Designing a Nanobody Against a Bacterial Acyltransferase

The target is bacterial glycosyl-4,4'-diaponeurosporenoate acyltransferase, possibly a single domain of it: MFSPESLVKWYFTPKPFEKDGKVYEQLGIKHLEKLVVMIGTHFNSTHYFLKDFSISSLTHYEMNTRFFESTHLKGFGALVVAAVIVSPLTREGAAIAIAGAGMNLALVALQRYNRSRIYSIYDRKGLDH

The starting nanobody, numbered sequentially along its chain, is: QVKLQESGGGLVQPGESLTLSCAVSVRDFSFYLLGWYRQAPGKQREMVASISRSGSTNYLDSVKGRFTVSRDNTKNTVKLQMNSLKPEDTAIYYCNALRFEPADDYDYWGQGTQVTVSS

Predicted starting complex, target first:
Amino acid sequence: MFSPESLVKWYFTPKPFEKDGKVYEQLGIKHLEKLVVMIGTHFNSTHYFLKDFSISSLTHYEMNTRFFESTHLKGFGALVVAAVIVSPLTREGAAIAIAGAGMNLALVALQRYNRSRIYSIYDRKGLDH
Amino acid sequence: QVKLQESGGGLVQPGESLTLSCAVSVRDFSFYLLGWYRQAPGKQREMVASISRSGSTNYLDSVKGRFTVSRDNTKNTVKLQMNSLKPEDTAIYYCNALRFEPADDYDYWGQGTQVTVSS
């Protein structure tokens, strides 16, 4: 339970409240996903698409969501620090950093939403997860 | 409104054949993963056969070589040819159509058709 590997597995495994991603849909995450996919398609990115329902495709998709979540967590943390540093110097700069931190947090939620949907497919196929 | 309608079930003797058919009223039928599932009384529903958008198939081990899944993208149908039927194949057979999109899951099930192989 307390190994680094088990802690990482616990963090990235969808929690019961995230089942099927419904909590995120109630918060409007589908609008963000459509925007992100439109932007990504413009740059020929395909990482938001599932190729097929094979184990390798599902695993690859899941691992991509972990990578992107981690990247946006780092962006969130960096922008919070920047907002703290900049706030005595300029309120407009701090506000921009806070808005950027908020966007990174929304993108973390987006990755958790997509991972919750993949876990629904694992359940459908009777796979251990 | 989406509807999946299974047909072709019935009562047969061991060793006989049946063809199940499913009419799927969806837009963009060619984008769906199509599958057949079955559920016997007191058992969990299990995947029997699936056929992907590209035509790639998967089968439950116990039906490999006896069952063949196929799709017709012009008629929006998926079929399951069941040969050499055994009493163990007795179940309600369900048609499934699944499409995974970035913001949407389209996951549709039929009402099922009974297949009974006499013992």
């Amino acid at each position: 339970m307390f190994s680094p590997e088990s802690l990482v597995k616990w963090y990235f495994t969808p929690k019961p409240f995230e089942k099927d991603g419904k909590v995120y849909e109630q918060l409007g995450i589908k609008h963000l996903e459509k925007l992100v996919v439109m932007i990504g398609t413009h740059f020929n990115s395909t990482h938001y698409f599932l190729k097929d329902f094979s184990i390798s495709s599902l695993t690859h998709y899941e691992m991509n969501t972990r990578f992107f979540e981690s990247t946006h967590l780092k962006g969130f943390g960096a922008l919070v620090v920047a907002a703290v540093i900049v706030s005595p110097l300029t309120r407009e700069g701090a506000a921009i950093a806070i808005a950027g931190a908020g966007m990174n947090l929304a993108l973390v939620a987006l990755q958790r939403y997509n991972r919750s949907r993949i876990y629904s497919i694992y359940d459908r196929k009777g796979l251990d997860h | 409104q989406v509807k999946l309608q299974e047909s072709g079930g019935g009562l047969v003797q061991p060793g006989e054949s049946l063809t199940l058919s499913c009419a799927v009223s969806v837009r963009d039928f060619s984008f769906y993963l199509l599958g057949w599932y079955r559920q016997a009384p007191g058992k969990q529903r299990e995947m029997v056969a699936s056929i992907s958008r590209s035509g790639s198939t998967n089968y439950l081990d116990s039906v490999k070589g006896r069952f063949t899944v196929s799709r017709d993208n012009t008629k929006n149908t998926v079929k399951l040819q069941m040969n050499s039927l055994k009493p163990e194949d007795t179940a309600i057979y369900y048609c499934n159509a699944l499409r995974f999109e970035p913001a949407d899951d389209y996951d549709y099930w039929g009402q099922g058709t009974q297949v009974t192989v006499s013992s």

All structures and binding outcomes below are predictions from modeled interfaces, not measurements.

The first trial makes L98I/D104S in the nanobody's CDR3, where L98 rests against target F53 and D104 forms a salt bridge with target K30. Predicted recognition of the target is poorer than for the starting nanobody, which remains the working design. The variant cannot be placed reliably, but removing the acid and branching residue 98 near the backbone are both plausible costs.

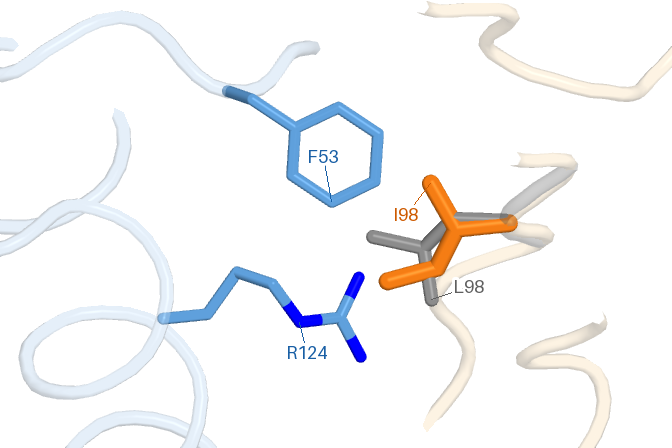
L98I on the earlier design's pose near target F53 and R124, with the old side chain gray, the new one orange and target residues blue. These views use one predicted model apiece and draw its polar contacts as dashes; the text goes by what most predictions agree on, which may be fewer bonds.

F100L/D107Y alters two other CDR3 residues. F100 lies among target L50, F53, Y61, R117, I118 and I121, while D107 pairs with target R124. Affinity is estimated to be far lower than that of the working design. No dependable pose emerges; the smaller leucine may fill less space, and tyrosine cannot supply the negative charge.

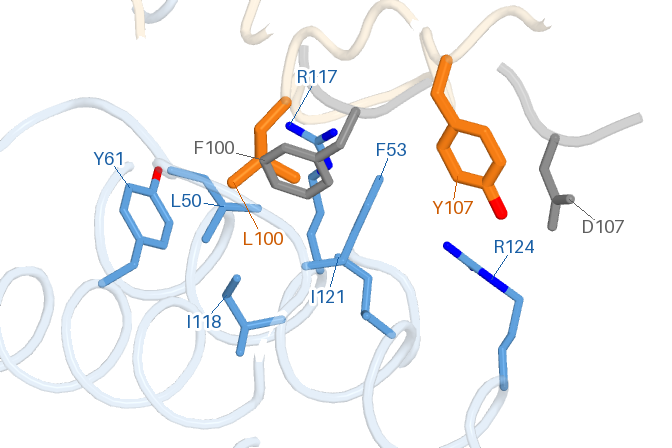
F100L/D107Y with target F53, Y61, R117, I121 and R124.

A103K/D107N again changes the partner of target R124, along with an alanine that lies against target K30, E33 and K34. Here predicted binding worsens sharply. The binding geometry is uncertain, but adding a lysine and removing an acid probably suits this basic surface poorly.

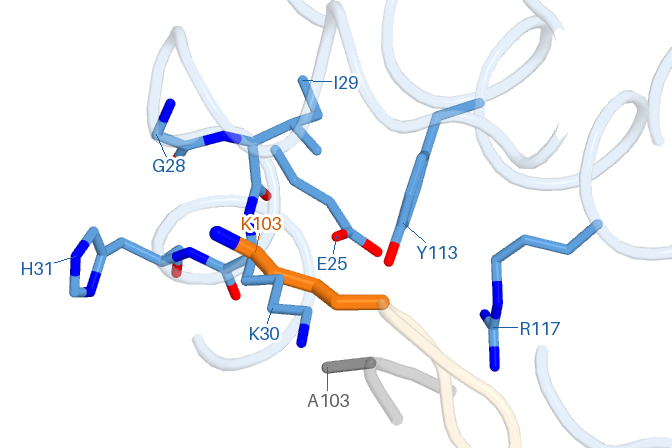
A103K on the earlier design's pose near target K30, H31, Y113 and R117.

F31I/L98F pairs a CDR1 residue that has no consistent target contact with the leucine beside target F53. Following these edits, the target is expected to be bound far better, and the variant becomes the working design. F98 keeps target F53 and also reaches L58, I121 and K125, while binder R99 and F100 gain contacts. I31 only grazes the target, so the larger ring at 98 is the likelier cause, although the edits are not tested separately.

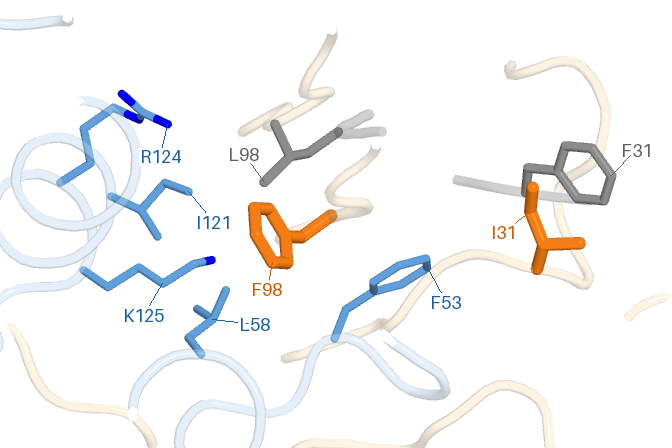
F31I/L98F with target F53, L58, I121, R124 and K125.

I31N/D107K replaces that isoleucine, at the edge of target F53, and the aspartate that now pairs with both target R124 and K125. In this variant, predicted recognition is much poorer than in the working design. Its pose is unresolved, but a lysine facing two positive side chains would be expected to repel them.

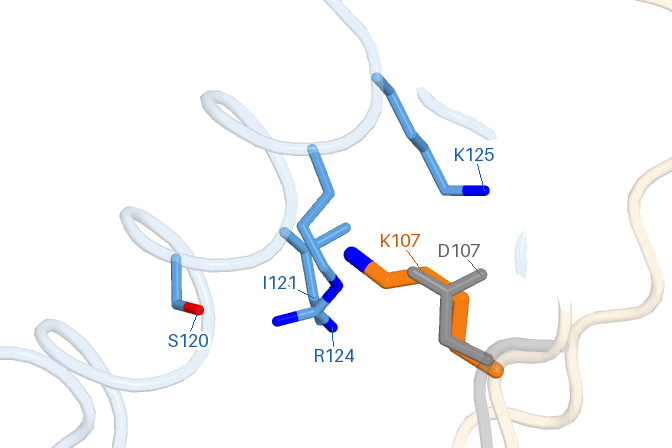
D107K on the earlier design's pose near target I121, R124 and K125.

F100A/P102M changes the middle of CDR3. F100 fills the hydrophobic patch around target F53, and P102 sits against target E33, V37 and F49. Estimated affinity is close to that of the working design, which is kept. A100 touches only target F53, and M102 retains F49 and a backbone hydrogen bond to R117. New contacts from binder L33, Y37 and M47 to target K125 and G126 may compensate, so the ring at 100 appears dispensable in at least this combination.

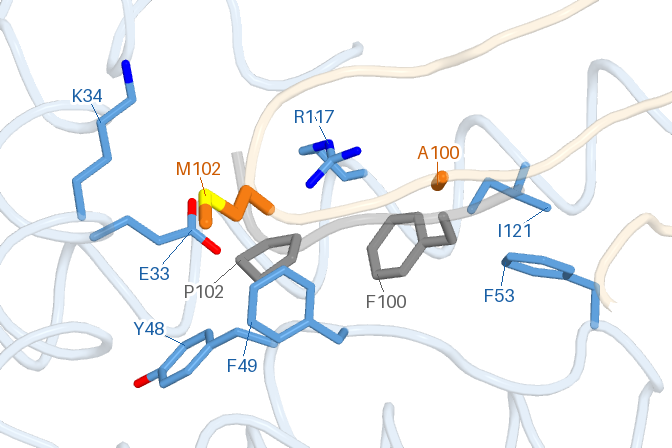
F100A/P102M with target E33, F49, F53, R117 and I121.

In R99H/D104I, the outgoing arginine leans on target F53, and the aspartate pairs with target K30 while its backbone hydrogen bonds to R117. Modeled binding worsens greatly. H99 makes no lasting contact, and I104 keeps only the backbone bond. Binder F98 and F100 also lose target L58, suggesting that a shifted loop adds to the loss of the salt bridge.

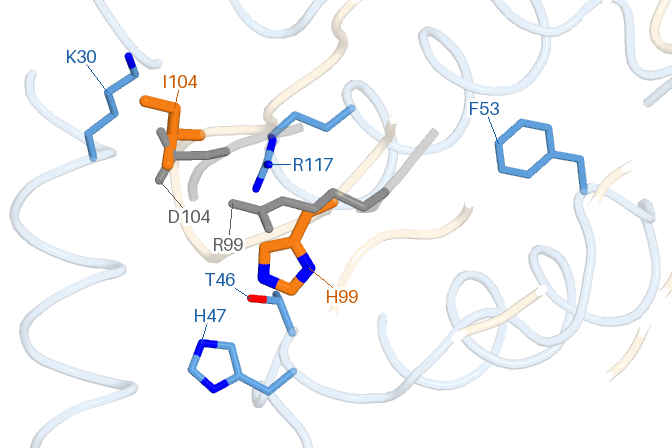
R99H/D104I with target K30, H47, F53 and R117.

L33Y/F100N changes a CDR1 leucine lying on target F53 and S54, together with the phenylalanine that also covers F53. The target is predicted to be bound far worse than by the working design. With no trustworthy pose, the cause is open: tyrosine may crowd the site, or a polar amide may sit badly in the hydrophobic patch.

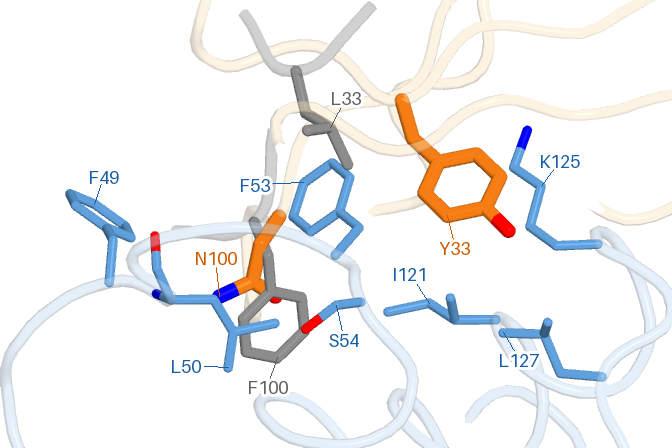
L33Y/F100N with target L50, F53, S54 and I121.

N58D/D105E combines a CDR2 asparagine that has no regular target contact with a CDR3 aspartate paired with target R124. Predicted recognition improves, and both edits join the working design. D58 lies against target I55 and S56 and hydrogen bonds to the S56 backbone, while the longer E105 bridges target R117 and R124. Binder S52 and R53 also gain hydrogen bonds to target D52. These polar gains seem to outweigh some lost CDR3 packing, though neither edit can be credited alone.

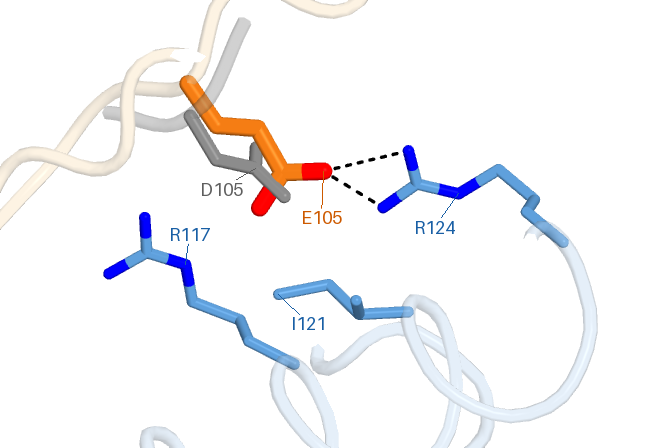
D105E with target R117, I121 and R124.

S30D/D104G changes a CDR1 serine with no stable target contact and the aspartate paired with target K30. Affinity is estimated to be lower than that of the working design. Binder D30 stays clear of the target, and G104 keeps only its backbone bond to target R117. The missing salt bridge is the simplest explanation, perhaps together with a more flexible loop.

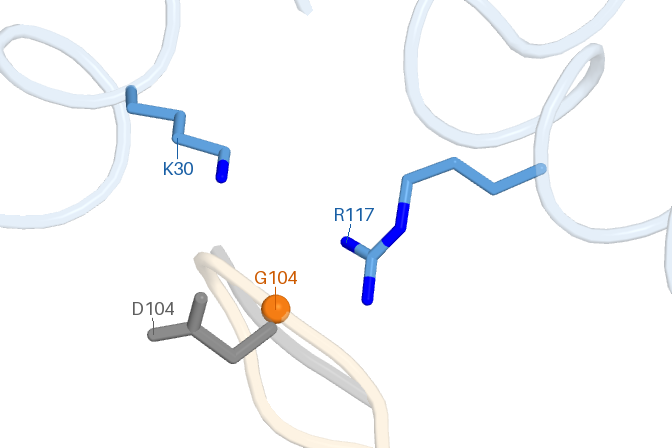
D104G with target K30 and R117.

F100W/D107E enlarges two side chains. F100 now contacts target F53, R117 and I121, and D107 bridges target R124 and K125. Computed binding worsens substantially. W100 additionally reaches target L50 and Y61, but E107 merely brushes R124, and binder L33 and S52 lose contacts around target D52 to I55. Extra packing apparently cannot offset these losses, and keeping the charge at 107 does not guarantee its salt bridges.

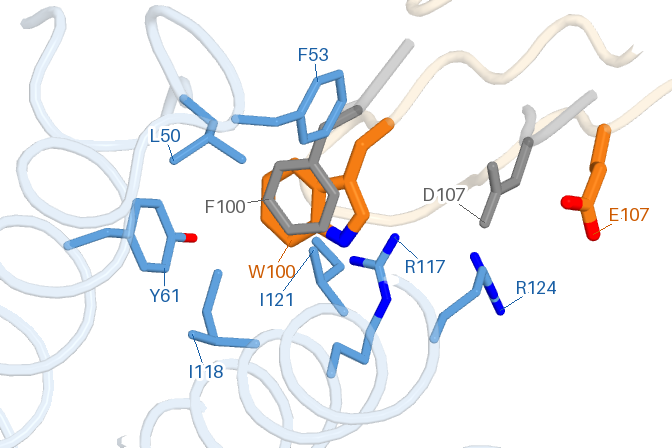
F100W/D107E with target L50, F53, Y61, R117, I121 and R124.

P102I/D107R replaces the proline against target E33, V37 and F49 and the acid facing R124 and K125. Following these edits, the target is expected to be bound much worse. The variant finds no convincing placement. Charge reversal is the stronger suspect, since an earlier variant tolerates losing the proline, although branched isoleucine may fit less well than methionine.

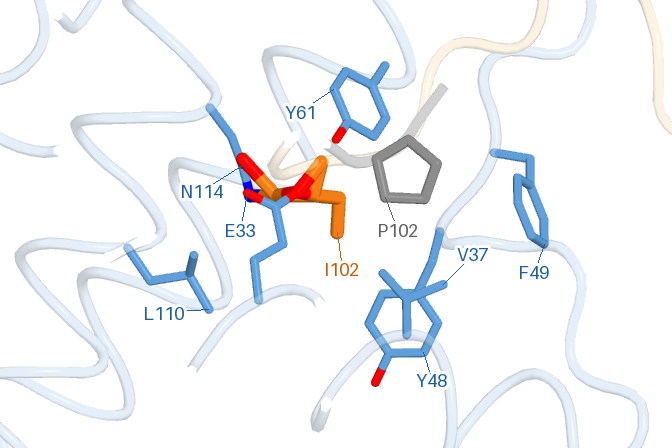
P102I with target E33, V37, Y48 and F49.

F100L/E105R changes the ring on target F53, R117 and I121 and the glutamate between R117 and R124. Predicted recognition is far poorer than in the working design. No pose is well supported, but putting an arginine between two target arginines would probably turn attraction into repulsion. The leucine's share cannot be separated.

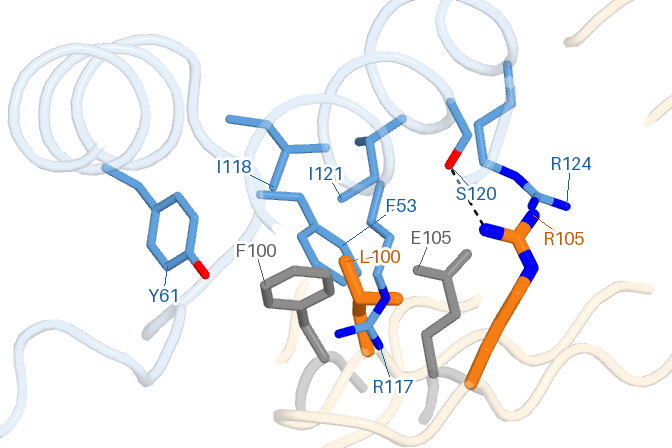
F100L/E105R with target F53, R117, I121 and R124.

F98L/D104G removes the ring against target F53, I121 and K125, along with the acid paired with K30. Estimated affinity is lower than that of the working design. L98 no longer reaches target K125, G104 forms no salt bridge, and CDR2 loosens around target D52. Because D104G also appears in an earlier setback, this result says little about the leucine alone.

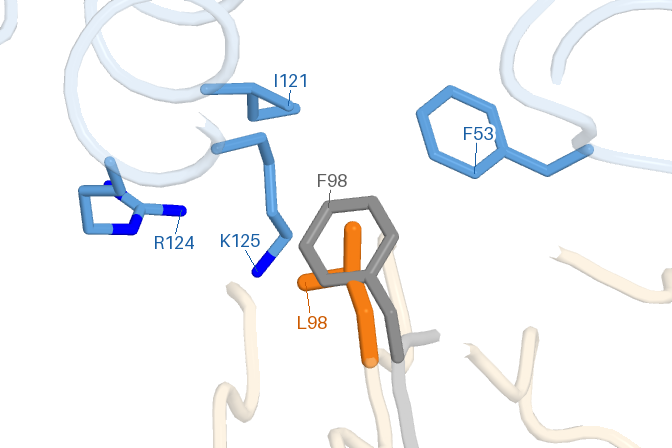
F98L with target F53, I121, R124 and K125.

S50N/S52G alters two CDR2 serines, the first just touching target I55 and the second hydrogen bonding to target D52. Predicted binding worsens markedly. N50 and G52 make only glancing contacts, binder R53 loses its bond to target D52, and binder L33 loses target S54 and I55. The hydroxyl at binder position 52 may help hold this region in place, though the bulkier asparagine could also disturb it.

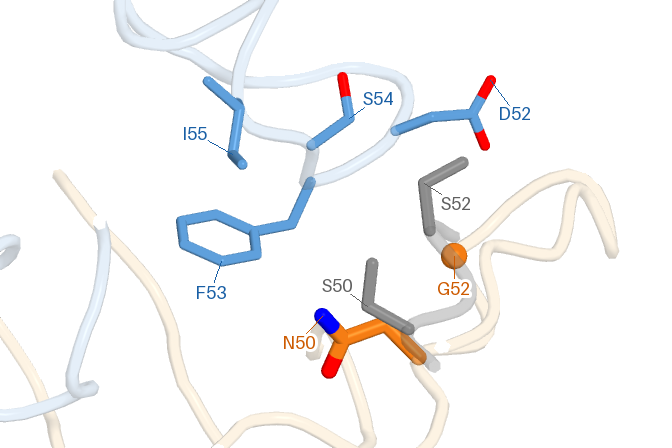
S50N/S52G with target D52, F53, S54 and I55.

E101S/D107W replaces a glutamate whose backbone bonds to target R117 and the aspartate bridging R124 and K125. The target is expected to be bound far worse than by the working design. The pose is again uncertain. Serine could keep the backbone bond, so the bulky, uncharged tryptophan is the likelier problem, though both edits remove negative charge.

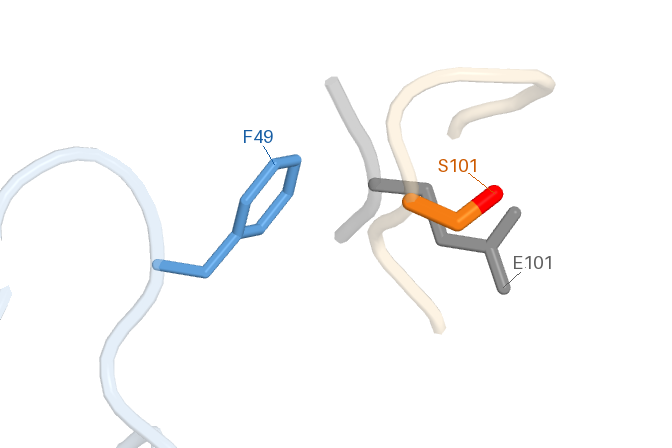
E101S on the earlier design's pose near target F49.

The best design overall carries F31I/N58D/L98F/D105E. It is predicted to bind far better than the starting nanobody, with moderate confidence in the modeled interface. Its sequence is: QVKLQESGGGLVQPGESLTLSCAVSVRDFSIYLLGWYRQAPGKQREMVASISRSGSTDYLDSVKGRFTVSRDNTKNTVKLQMNSLKPEDTAIYYCNAFRFEPADEYDYWGQGTQVTVSS

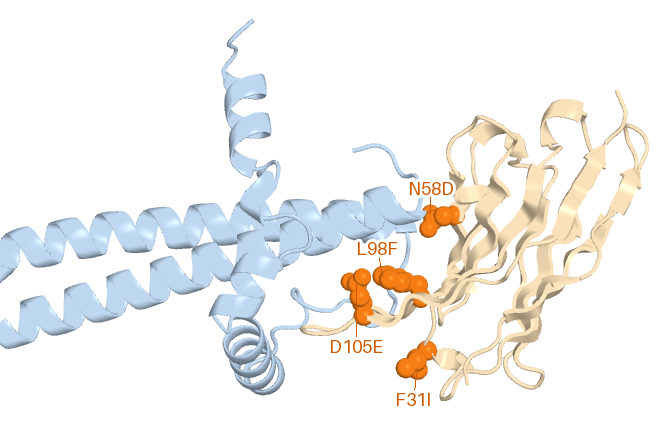
The final complex, with the target pale blue, the nanobody pale orange and side chains that differ from the start as orange spheres.

For this target, the predictions favor an acidic CDR3 arranged around a hydrophobic center. Binder D104 pairs with target K30, E105 with R117 and R124, and D107 with R124 and K125. Reach seems to matter as well as charge, with glutamate favored at 105 and aspartate at 107. Every variant that replaces D104 or D107 is predicted to bind worse, although each carries a second edit.

Target F53 and I121 are best served by phenylalanine at binder position 98, supported by L33 and F100. Positions 100 and 102 allow some change, as F100A/P102M shows, but no replacement tried there brings a predicted gain. Binder residues 101 to 104 also use their backbone to hold target K30 and R117. In CDR2, the predictions favor small polar side chains, with binder S52 and S54 bonding to target D52 and binder D58 to the backbone of target S56. They argue against positive charge at binder positions 103, 105 and 107, against removing the acids that face the target's lysines and arginines, and against adding bulk at the expense of established polar contacts.